# Refining a nanobody against a PadR family regulator

The starting design is a 126-residue nanobody (VHH) modelled against a PadR family transcriptional regulator from Microbacteriaceae.

Target sequence: MDYDLVMKSDSSSSDWSRAAMLLLLLHHLSRAPNHGYGLMDLLRAQGFDVKGATVYPQLSKLQGEGLIRSEWHAPESGPARKVMTITPAGEARLSELLQHWASFQDRLDAALGRNITEGEAR

Starting nanobody: QVQLVESGGGLVQAGGSLRLSCAVSGRDFNIIEMGWFRQAPGKEREFVATINVIGGFKLYADSVKGRFTISRDTAKNMVFLQMNSLKIEDTALYYCAVMPLEDDDDDDGDYLQLYWGQGTQVTVSS

This is the structural model for those sequences.
């Protein structure tokens, strides 16, 4: 049960982006290490309305839970950046979240009278 | 604007200890991470330790792990570095650093930069 999603219920598309934030962050980090700006750029390019004030607390939570690890890169020139990498625990959590999402999607479609079959749009 | 004042540096024998302090003032920024970097003469500035303000998670460079401890005092807006078992190679200018969240209402999002203090010298002698 996703209590936070229910408590923040608002019909705007930005509410859906926030509800999916942990899934999206772990997904992108599973494909390649990245820093916070890079993650926000990826999410915005995919049409998700995200801000640093929302993203960075979630990244801190993932780091504190051991789902990602971080390494500071301080080059001779240019800004220092914190590069984040998904951990094995983070990969497991991503897999679990994807399974829960699929199950939720199935339950929602059933409740709405929309059964998904091969070849039907998702 | 953010102001950073380091203190606690000095001369110490190898195997000794020092405690660095950094006072952070000018709190118009929402700081999300605080920490320490260092630079020895002729070398690039390198990461030492950071502490995440939100969750308190600590990150250390491999070269100092187990010897250095970062901590903070939220009430006084200070960050500390306890340095034990000091080695000659720890000799460097130690910088306090903070990472404010500068993406308040701006969509740019590319403002996660570290602000630096002036540094405090740590010299470890044999």
């Amino acid at each position: 049960m996703d209590y936070d999603l229910v408590m923040k219920s608002d019909s705007s598309s930005s509410d859906w982006s926030r509800a999916a934030m942990l899934l999206l962050l772990l997904h992108h980090l599973s494909r390649a290490p990245n820093h916070g700006y890079g993650l926000m750029d990826l999410l915005r390019a995919q049409g998700f309305d995200v801000k640093g004030a929302t993203v960075y607390p979630q990244l801190s939570k993932l780091q504190g839970e051991g789902l990602i690890r971080s390494e500071w890169h301080a080059p001779e020139s240019g800004p220092a950046r914190k590069v984040m990498t998904i951990t094995p625990a983070g990969e497991a959590r991503l897999s679990e979240l994807l399974q829960h999402w699929a199950s939720f999607q199935d339950r929602l479609d059933a409740a709405l009278g929309r059964n998904i079959t091969e070849g039907e749009a998702r | 604007q953010v102001q950073l004042v380091e203190s606690g540096g000095g001369l110490v024998q190898a195997g000794g200890s020092l405690r660095l302090s950094c006072a952070v003032s000018g709190r118009d920024f929402n700081i999300i991470e605080m920490g320490w970097f260092r630079q020895a003469p002729g070398k690039e500035r390198e990461f030492v330790a950071t502490i995440n303000v939100i969750g308190g998670f600590k990150l250390y460079a491999d070269s100092v792990k187990g010897r250095f401890t970062i901590s903070r005092d939220t009430a006084k807006n200070m960050v500390f570095l306890q340095m034990n078992s000091l080695k000659i190679e720890d000799t460097a200018l130690y910088y306090c650093a903070v990472m404010p969240l500068e993406d308040d209402d701006d969509d740019d999002g590319d403002y996660l930069q570290l602000y630096w203090g002036q540094g405090t010298q740590v010299t470890v002698s044999s």

All structures and binding changes here are computed, not measured. Residues are numbered sequentially along each chain, rather than by an antibody scheme.

The nanobody surrounds the target's Trp72, a strand residue, with Glu33 from CDR1, Thr50 from CDR2, Met99 and Leu114 from CDR3, and the framework's Phe37 and Phe47. Glu33 also forms a salt bridge with target Lys82. Nearby, the binder's Ile32, Asn52, Ile54, Leu101 and Leu112 meet the target helix carrying Ala53, Tyr56 and Ser60.

Every replacement is made in the nanobody, on the best version so far, called the working design.

## 1. Met99Leu

In the Met99Leu variant, the predicted interaction with the target is essentially preserved. Methionine in CDR3 rests against target Trp72, whereas the shorter, branched leucine finds no lasting partner. That contact appears dispensable, but with nothing gained, the working design stays unchanged.

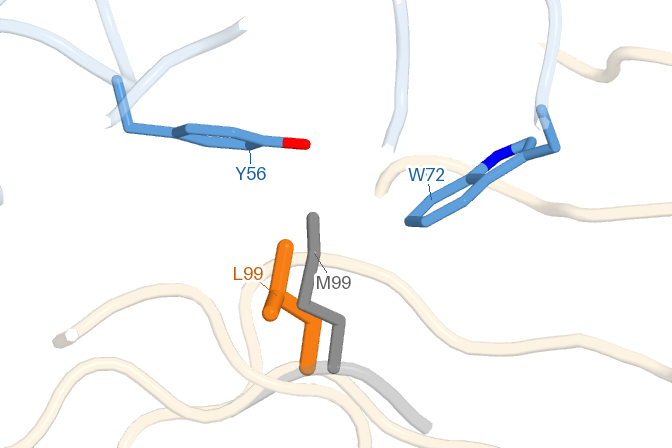
Met99Leu, with the old side chain in gray, the new one in orange, and target Tyr56 and Trp72 in blue. The close-ups each come from a single predicted structure, whose polar contacts are dashed; the discussion ignores those that don't recur across predictions.

## 2. Glu33Tyr

Consider Glu33Tyr: relative to the working design, predicted affinity is sharply lowered. Glutamate lies against target Trp72 and Lys82 and pairs with the lysine's positive charge. Tyrosine is bulkier and cannot make that salt bridge, a plausible cause, although the variant cannot be placed reliably on the target. Glu33 stays.

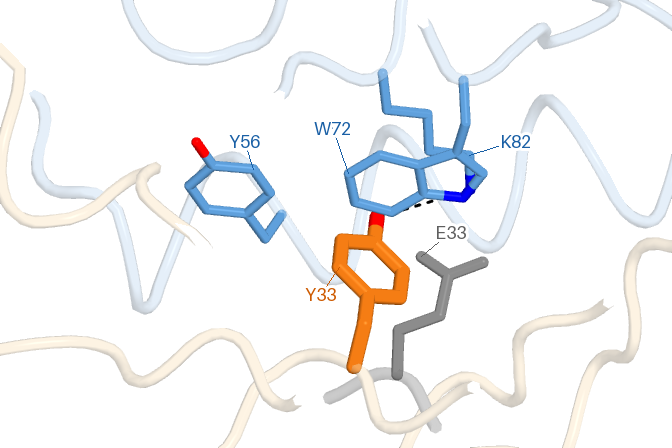
Glu33Tyr beside target Tyr56, Trp72 and Lys82.

## 3. Leu59Tyr+Asp103Tyr+Asp110Leu

In this binder, Leu59Tyr+Asp103Tyr+Asp110Leu greatly reduces modelled binding. Beforehand, Leu59 in CDR2 touches target Ser70, while in CDR3, Asp103 has no stable partner and Asp110 only grazes target Tyr37. The new binding arrangement is uncertain, so the loss cannot be traced to any one replacement. None is kept.

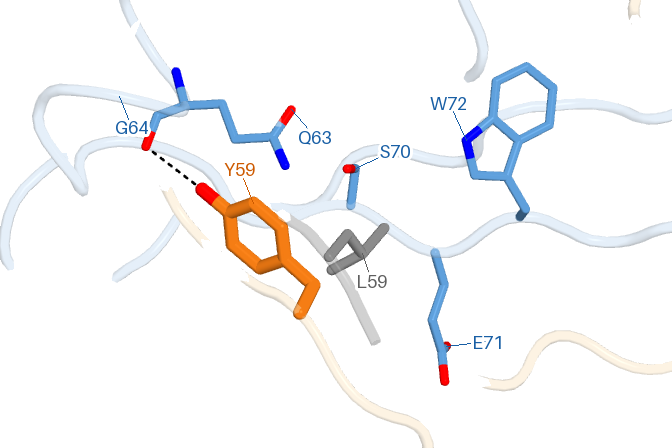
Leu59Tyr near target Gln63, Ser70 and Trp72.

## 4. Leu59Lys

The computed effect of Leu59Lys alone is unfavorable for binding. A branched hydrophobic side chain against target Ser70 gives way to a flexible, positively charged one. No dependable pose emerges, but leucine may simply fit this spot better, and it is retained.

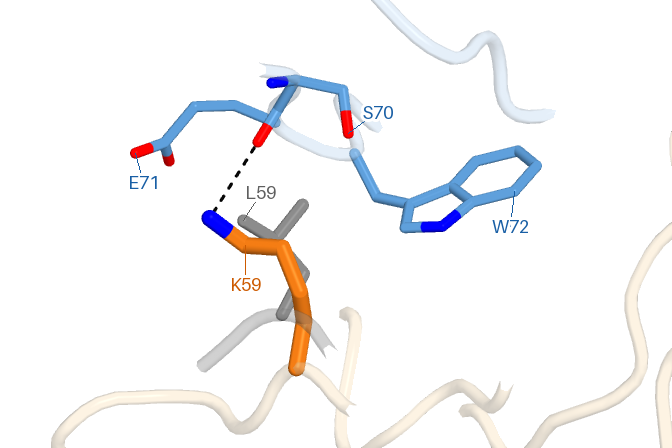
Leu59Lys beside target Ser70, Glu71 and Trp72.

## 5. Thr50Val+Leu59Pro+Asp103Asn

With Thr50Val+Leu59Pro+Asp103Asn, the predicted interaction is weakened. Valine resembles Thr50 in shape but lacks its hydroxyl, presumably forfeiting the hydrogen bond to target Trp72. Proline constrains the backbone where leucine met target Ser70, and asparagine removes a charge that had no steady partner. With three changes and an unresolved pose, the cause stays open, and the design is set aside.

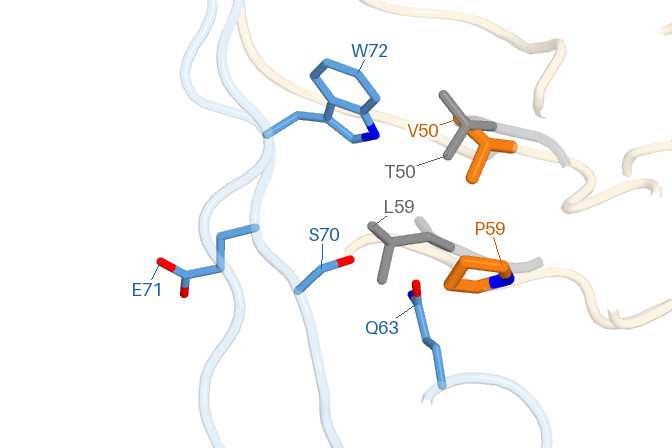
Thr50Val and Leu59Pro near target Gln63, Ser70 and Trp72.

## 6. Asp103Glu

Take Asp103Glu: computed affinity is neither clearly raised nor lowered. The longer acidic side chain reaches target Ala53, where aspartate made no lasting contact, and the binder's Gln113 now meets target Pro79. Extra contacts need not bring a benefit, and the starting sequence remains the working design.

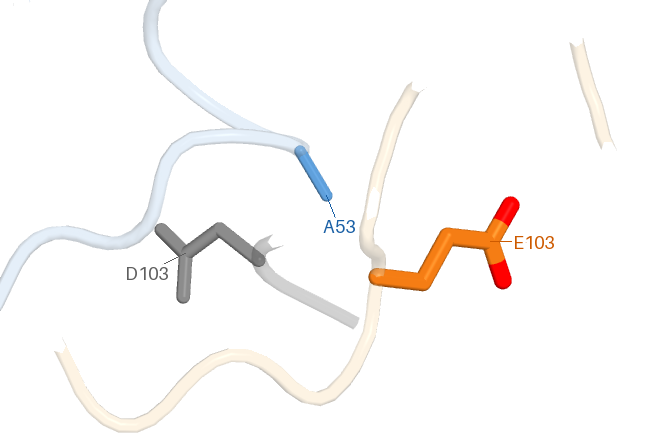
Asp103Glu by target Ala53, with the old binder superimposed on the new pose.

## 7. Leu112Ala

Leu112Ala boosts this binder's predicted binding. The CDR3 leucine leans on target Tyr56, while alanine has no steady contact of its own. However, its neighbor Tyr111 now settles against target Tyr37, suggesting that removing leucine lets the loop sit more favorably. This becomes the working design.

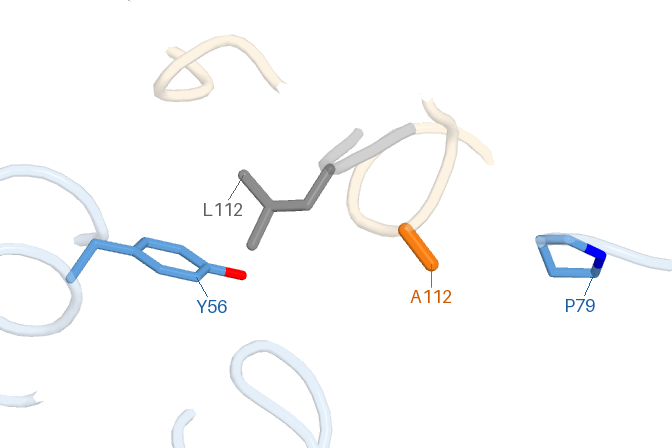
Leu112Ala with target Tyr56 and Pro79.

## 8. Tyr111Val

Tyr111Val is roughly neutral for modelled binding. Valine touches target Pro79 instead of Tyr37, and the binder's Trp116 loses contact with target Ala80. An aromatic ring therefore seems unnecessary at position 111, though valine offers no advantage and is not adopted.

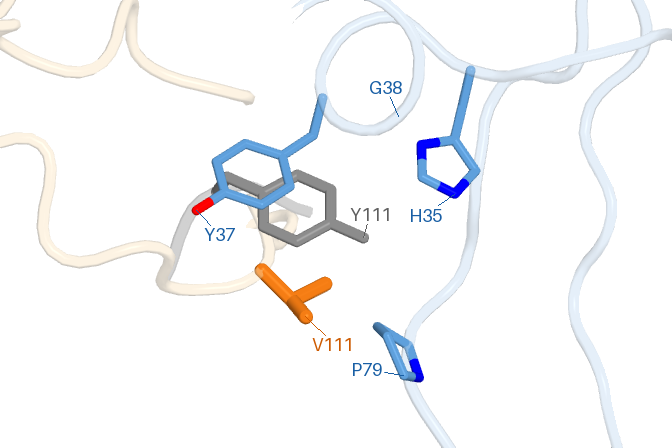
Tyr111Val among target His35, Tyr37 and Pro79.

## 9. Thr50Ala

In the Thr50Ala variant, the computed interaction is weakened. Threonine both presses against target Trp72 and hydrogen-bonds to it, and alanine does neither. New contacts from the binder's Tyr111 to target Pro79 and Arg81 apparently fail to compensate, so Thr50 stays.

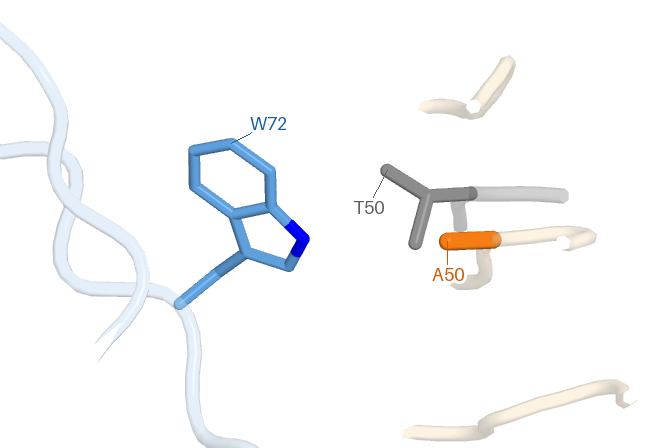
Thr50Ala next to target Trp72.

## 10. Thr50Tyr

Now consider Thr50Tyr: expected affinity falls far below that of the working design. Tyrosine has a hydroxyl too, but at the end of a large ring, and no reliable pose is found. Read alongside the alanine result, this suggests that the space beside target Trp72 suits a compact hydrogen-bonding residue. Threonine is again retained.

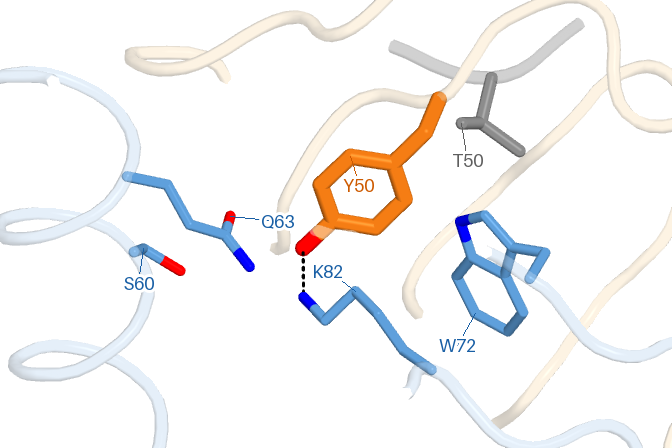
Thr50Tyr with target Ser60, Gln63, Trp72 and Lys82.

## 11. Tyr111Pro

In this binder, Tyr111Pro improves predicted binding. Proline keeps the contact with target Tyr37 and adds one with Met40. Along CDR3, Asp108 gains a backbone hydrogen bond with target Tyr37, and Asp110 a salt bridge with target Arg81. Proline's restricted backbone may favor a loop shape that presents these neighbors well. It joins Ala112 in the working design.

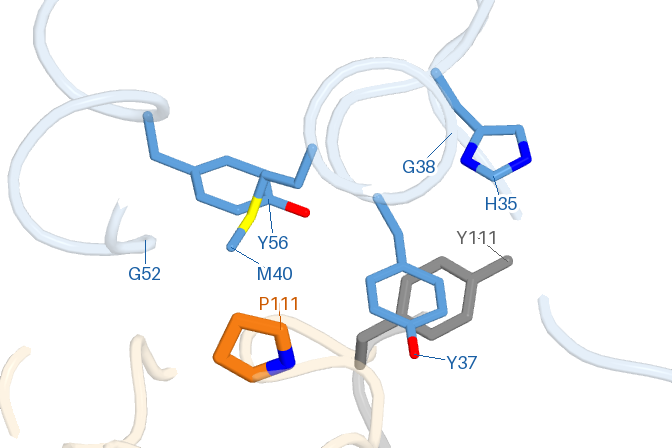
Tyr111Pro near target Tyr37, Met40 and Tyr56.

## 12. Glu33Leu+Asp110Phe+Pro111Ser

The modelled effect of Glu33Leu+Asp110Phe+Pro111Ser is strongly unfavorable for binding. Leu33 still touches target Trp72 and Lys82, but without a salt bridge. Phe110 merely brushes target Tyr37, giving up aspartate's firmer contact there, its hydrogen bond to Tyr56 and its salt bridge with Arg81. Ser111 keeps target Tyr37 but loses Met40.

Elsewhere, the binder's Asn52 and Ile54 gain hydrogen bonds, while Thr50 loses its bond to target Trp72. The missing charge pairs are a plausible cause, though the replacements cannot be judged separately. All are dropped.

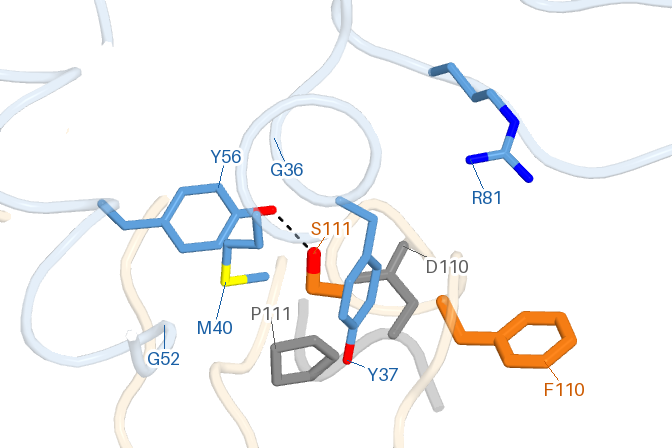
Asp110Phe and Pro111Ser with target Tyr37, Met40, Tyr56 and Arg81.

## 13. Glu33Asp

With Glu33Asp, the predicted interaction is weakened. Aspartate preserves the contact with target Trp72 and the salt bridge with Lys82, but no longer lies closely against that lysine. The binder's Asp108 also loses its bond to target Tyr37, while Leu114 picks up target Ala80. Reach seems to matter as well as charge, and the longer glutamate stays.

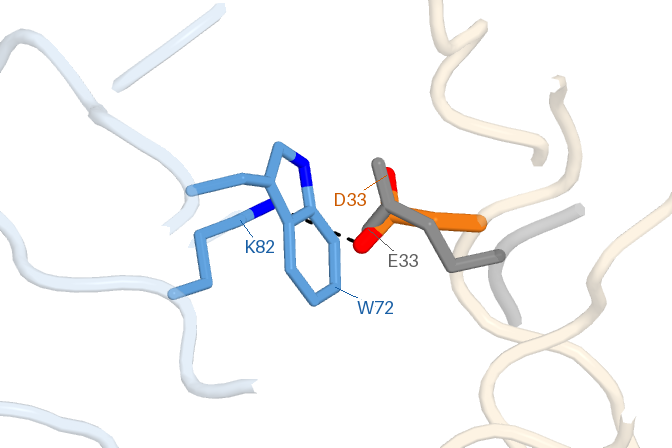
Glu33Asp beside target Trp72 and Lys82.

## 14. Asn52Asp+Pro111Glu+Ala112Glu

Consider Asn52Asp+Pro111Glu+Ala112Glu: relative to the working design, computed affinity is raised. In CDR2, Asp52 keeps asparagine's hydrogen bond to target Ser60. Glu111 gives up proline's contacts with target Tyr37 and Met40.

Position 112 changes most. In the working design its alanine has come to rest on target Tyr56. Glutamate instead nestles against target Gly36 and Tyr37, hydrogen-bonds to their backbone and to Tyr56, and engages Arg81 through a salt bridge and a backbone hydrogen bond.

The binder's Asp108 and Asp110 lose their respective links to target Tyr37 and Arg81, while its Gly55 gains a backbone hydrogen bond with target Ser60. The Glu112 network is an attractive explanation, but the gain belongs to the three replacements together. All are carried forward.

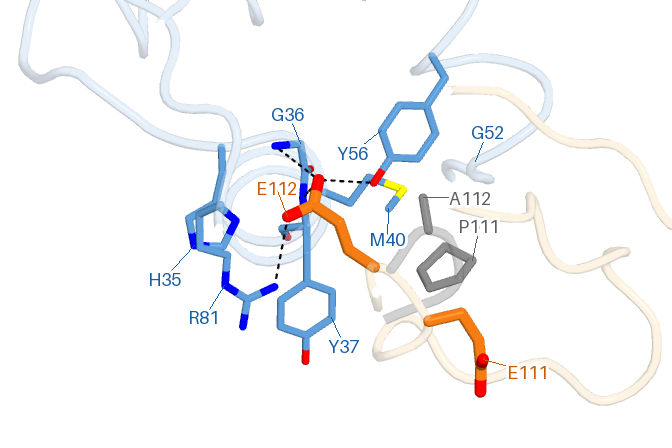
Pro111Glu and Ala112Glu among target Gly36, Tyr37, Tyr56 and Arg81.

## 15. Leu114Phe

Leu114Phe reduces this binder's expected binding. Phenylalanine keeps leucine's contact with target Trp72 and adds Ala80, but the binder's Glu112 loses its backbone hydrogen bond with target Arg81. The larger ring may nudge CDR3 out of position, and Leu114 is kept.

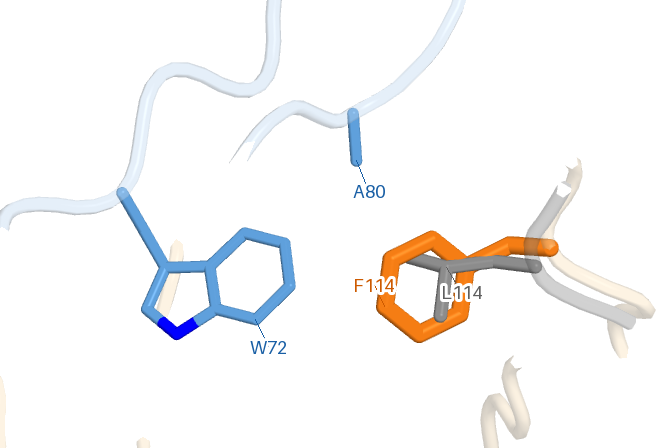
Leu114Phe with target Trp72 and Ala80.

## 16. Asp52Glu+Phe57Leu+Leu59Met

Asp52Glu+Phe57Leu+Leu59Met is predicted to be strongly unfavorable for binding. Each of these CDR2 positions keeps its target partner and adds another: Glu52 holds Ser60 and forms a salt bridge with Lys82, Leu57 touches Gly64 besides Gln63, and Met59 reaches Trp72 besides Ser70. However, the binder's Ile54 loses its packing against target Tyr56, Pro57 and Ser60. That loss may outweigh the additions, though no single replacement can be blamed. The working design is unchanged.

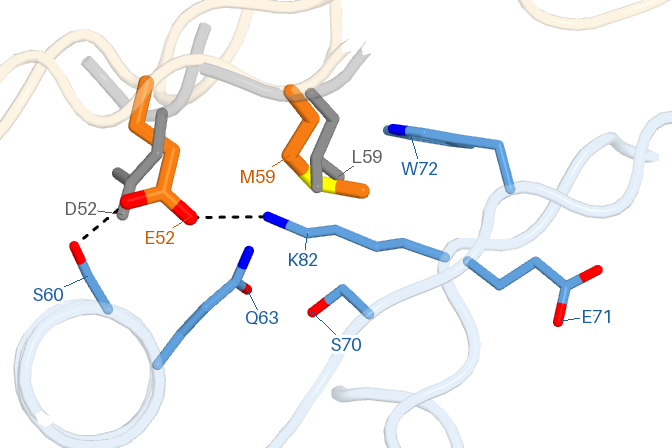
Asp52Glu and Leu59Met near target Ser60, Ser70, Trp72 and Lys82.

## The final design and what the target favors

Design 14 is the best overall, with far better predicted binding than the start. Its net changes are Asn52Asp+Tyr111Glu+Leu112Glu, and its interface is modelled with confidence.

Final nanobody: QVQLVESGGGLVQAGGSLRLSCAVSGRDFNIIEMGWFRQAPGKEREFVATIDVIGGFKLYADSVKGRFTISRDTAKNMVFLQMNSLKIEDTALYYCAVMPLEDDDDDDGDEEQLYWGQGTQVTVSS

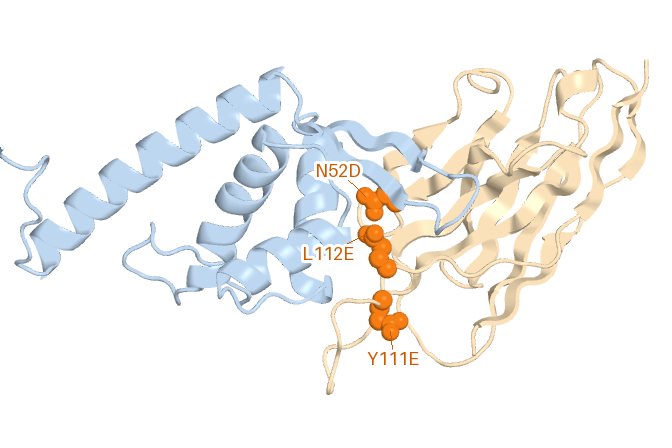
The final complex, with the target in pale blue, the binder in pale orange, and side chains that differ from the start as orange spheres.

The predictions favor a binder that encloses target Trp72 with Phe37, Phe47 and Leu114, together with a compact, hydrogen-bonding Thr50. At binder position 33 they favor glutamate, whose charge and length both seem to suit target Lys82. The best design also keeps hydrophobic Ile32, Ile54 and Leu101 against the target's Tyr56 helix, Asp52 bonded to target Ser60, and Leu59 against target Ser70.

In CDR3, position 111 accepts quite different side chains, while the favored combination places Glu112 where it can bond with target Gly36, Tyr37, Tyr56 and Arg81.

The predictions argue against shortening or neutralizing the binder's Glu33, shrinking or enlarging Thr50, and placing lysine at 59 or phenylalanine at 114. They also suggest weighing every added contact against the existing ones it disturbs.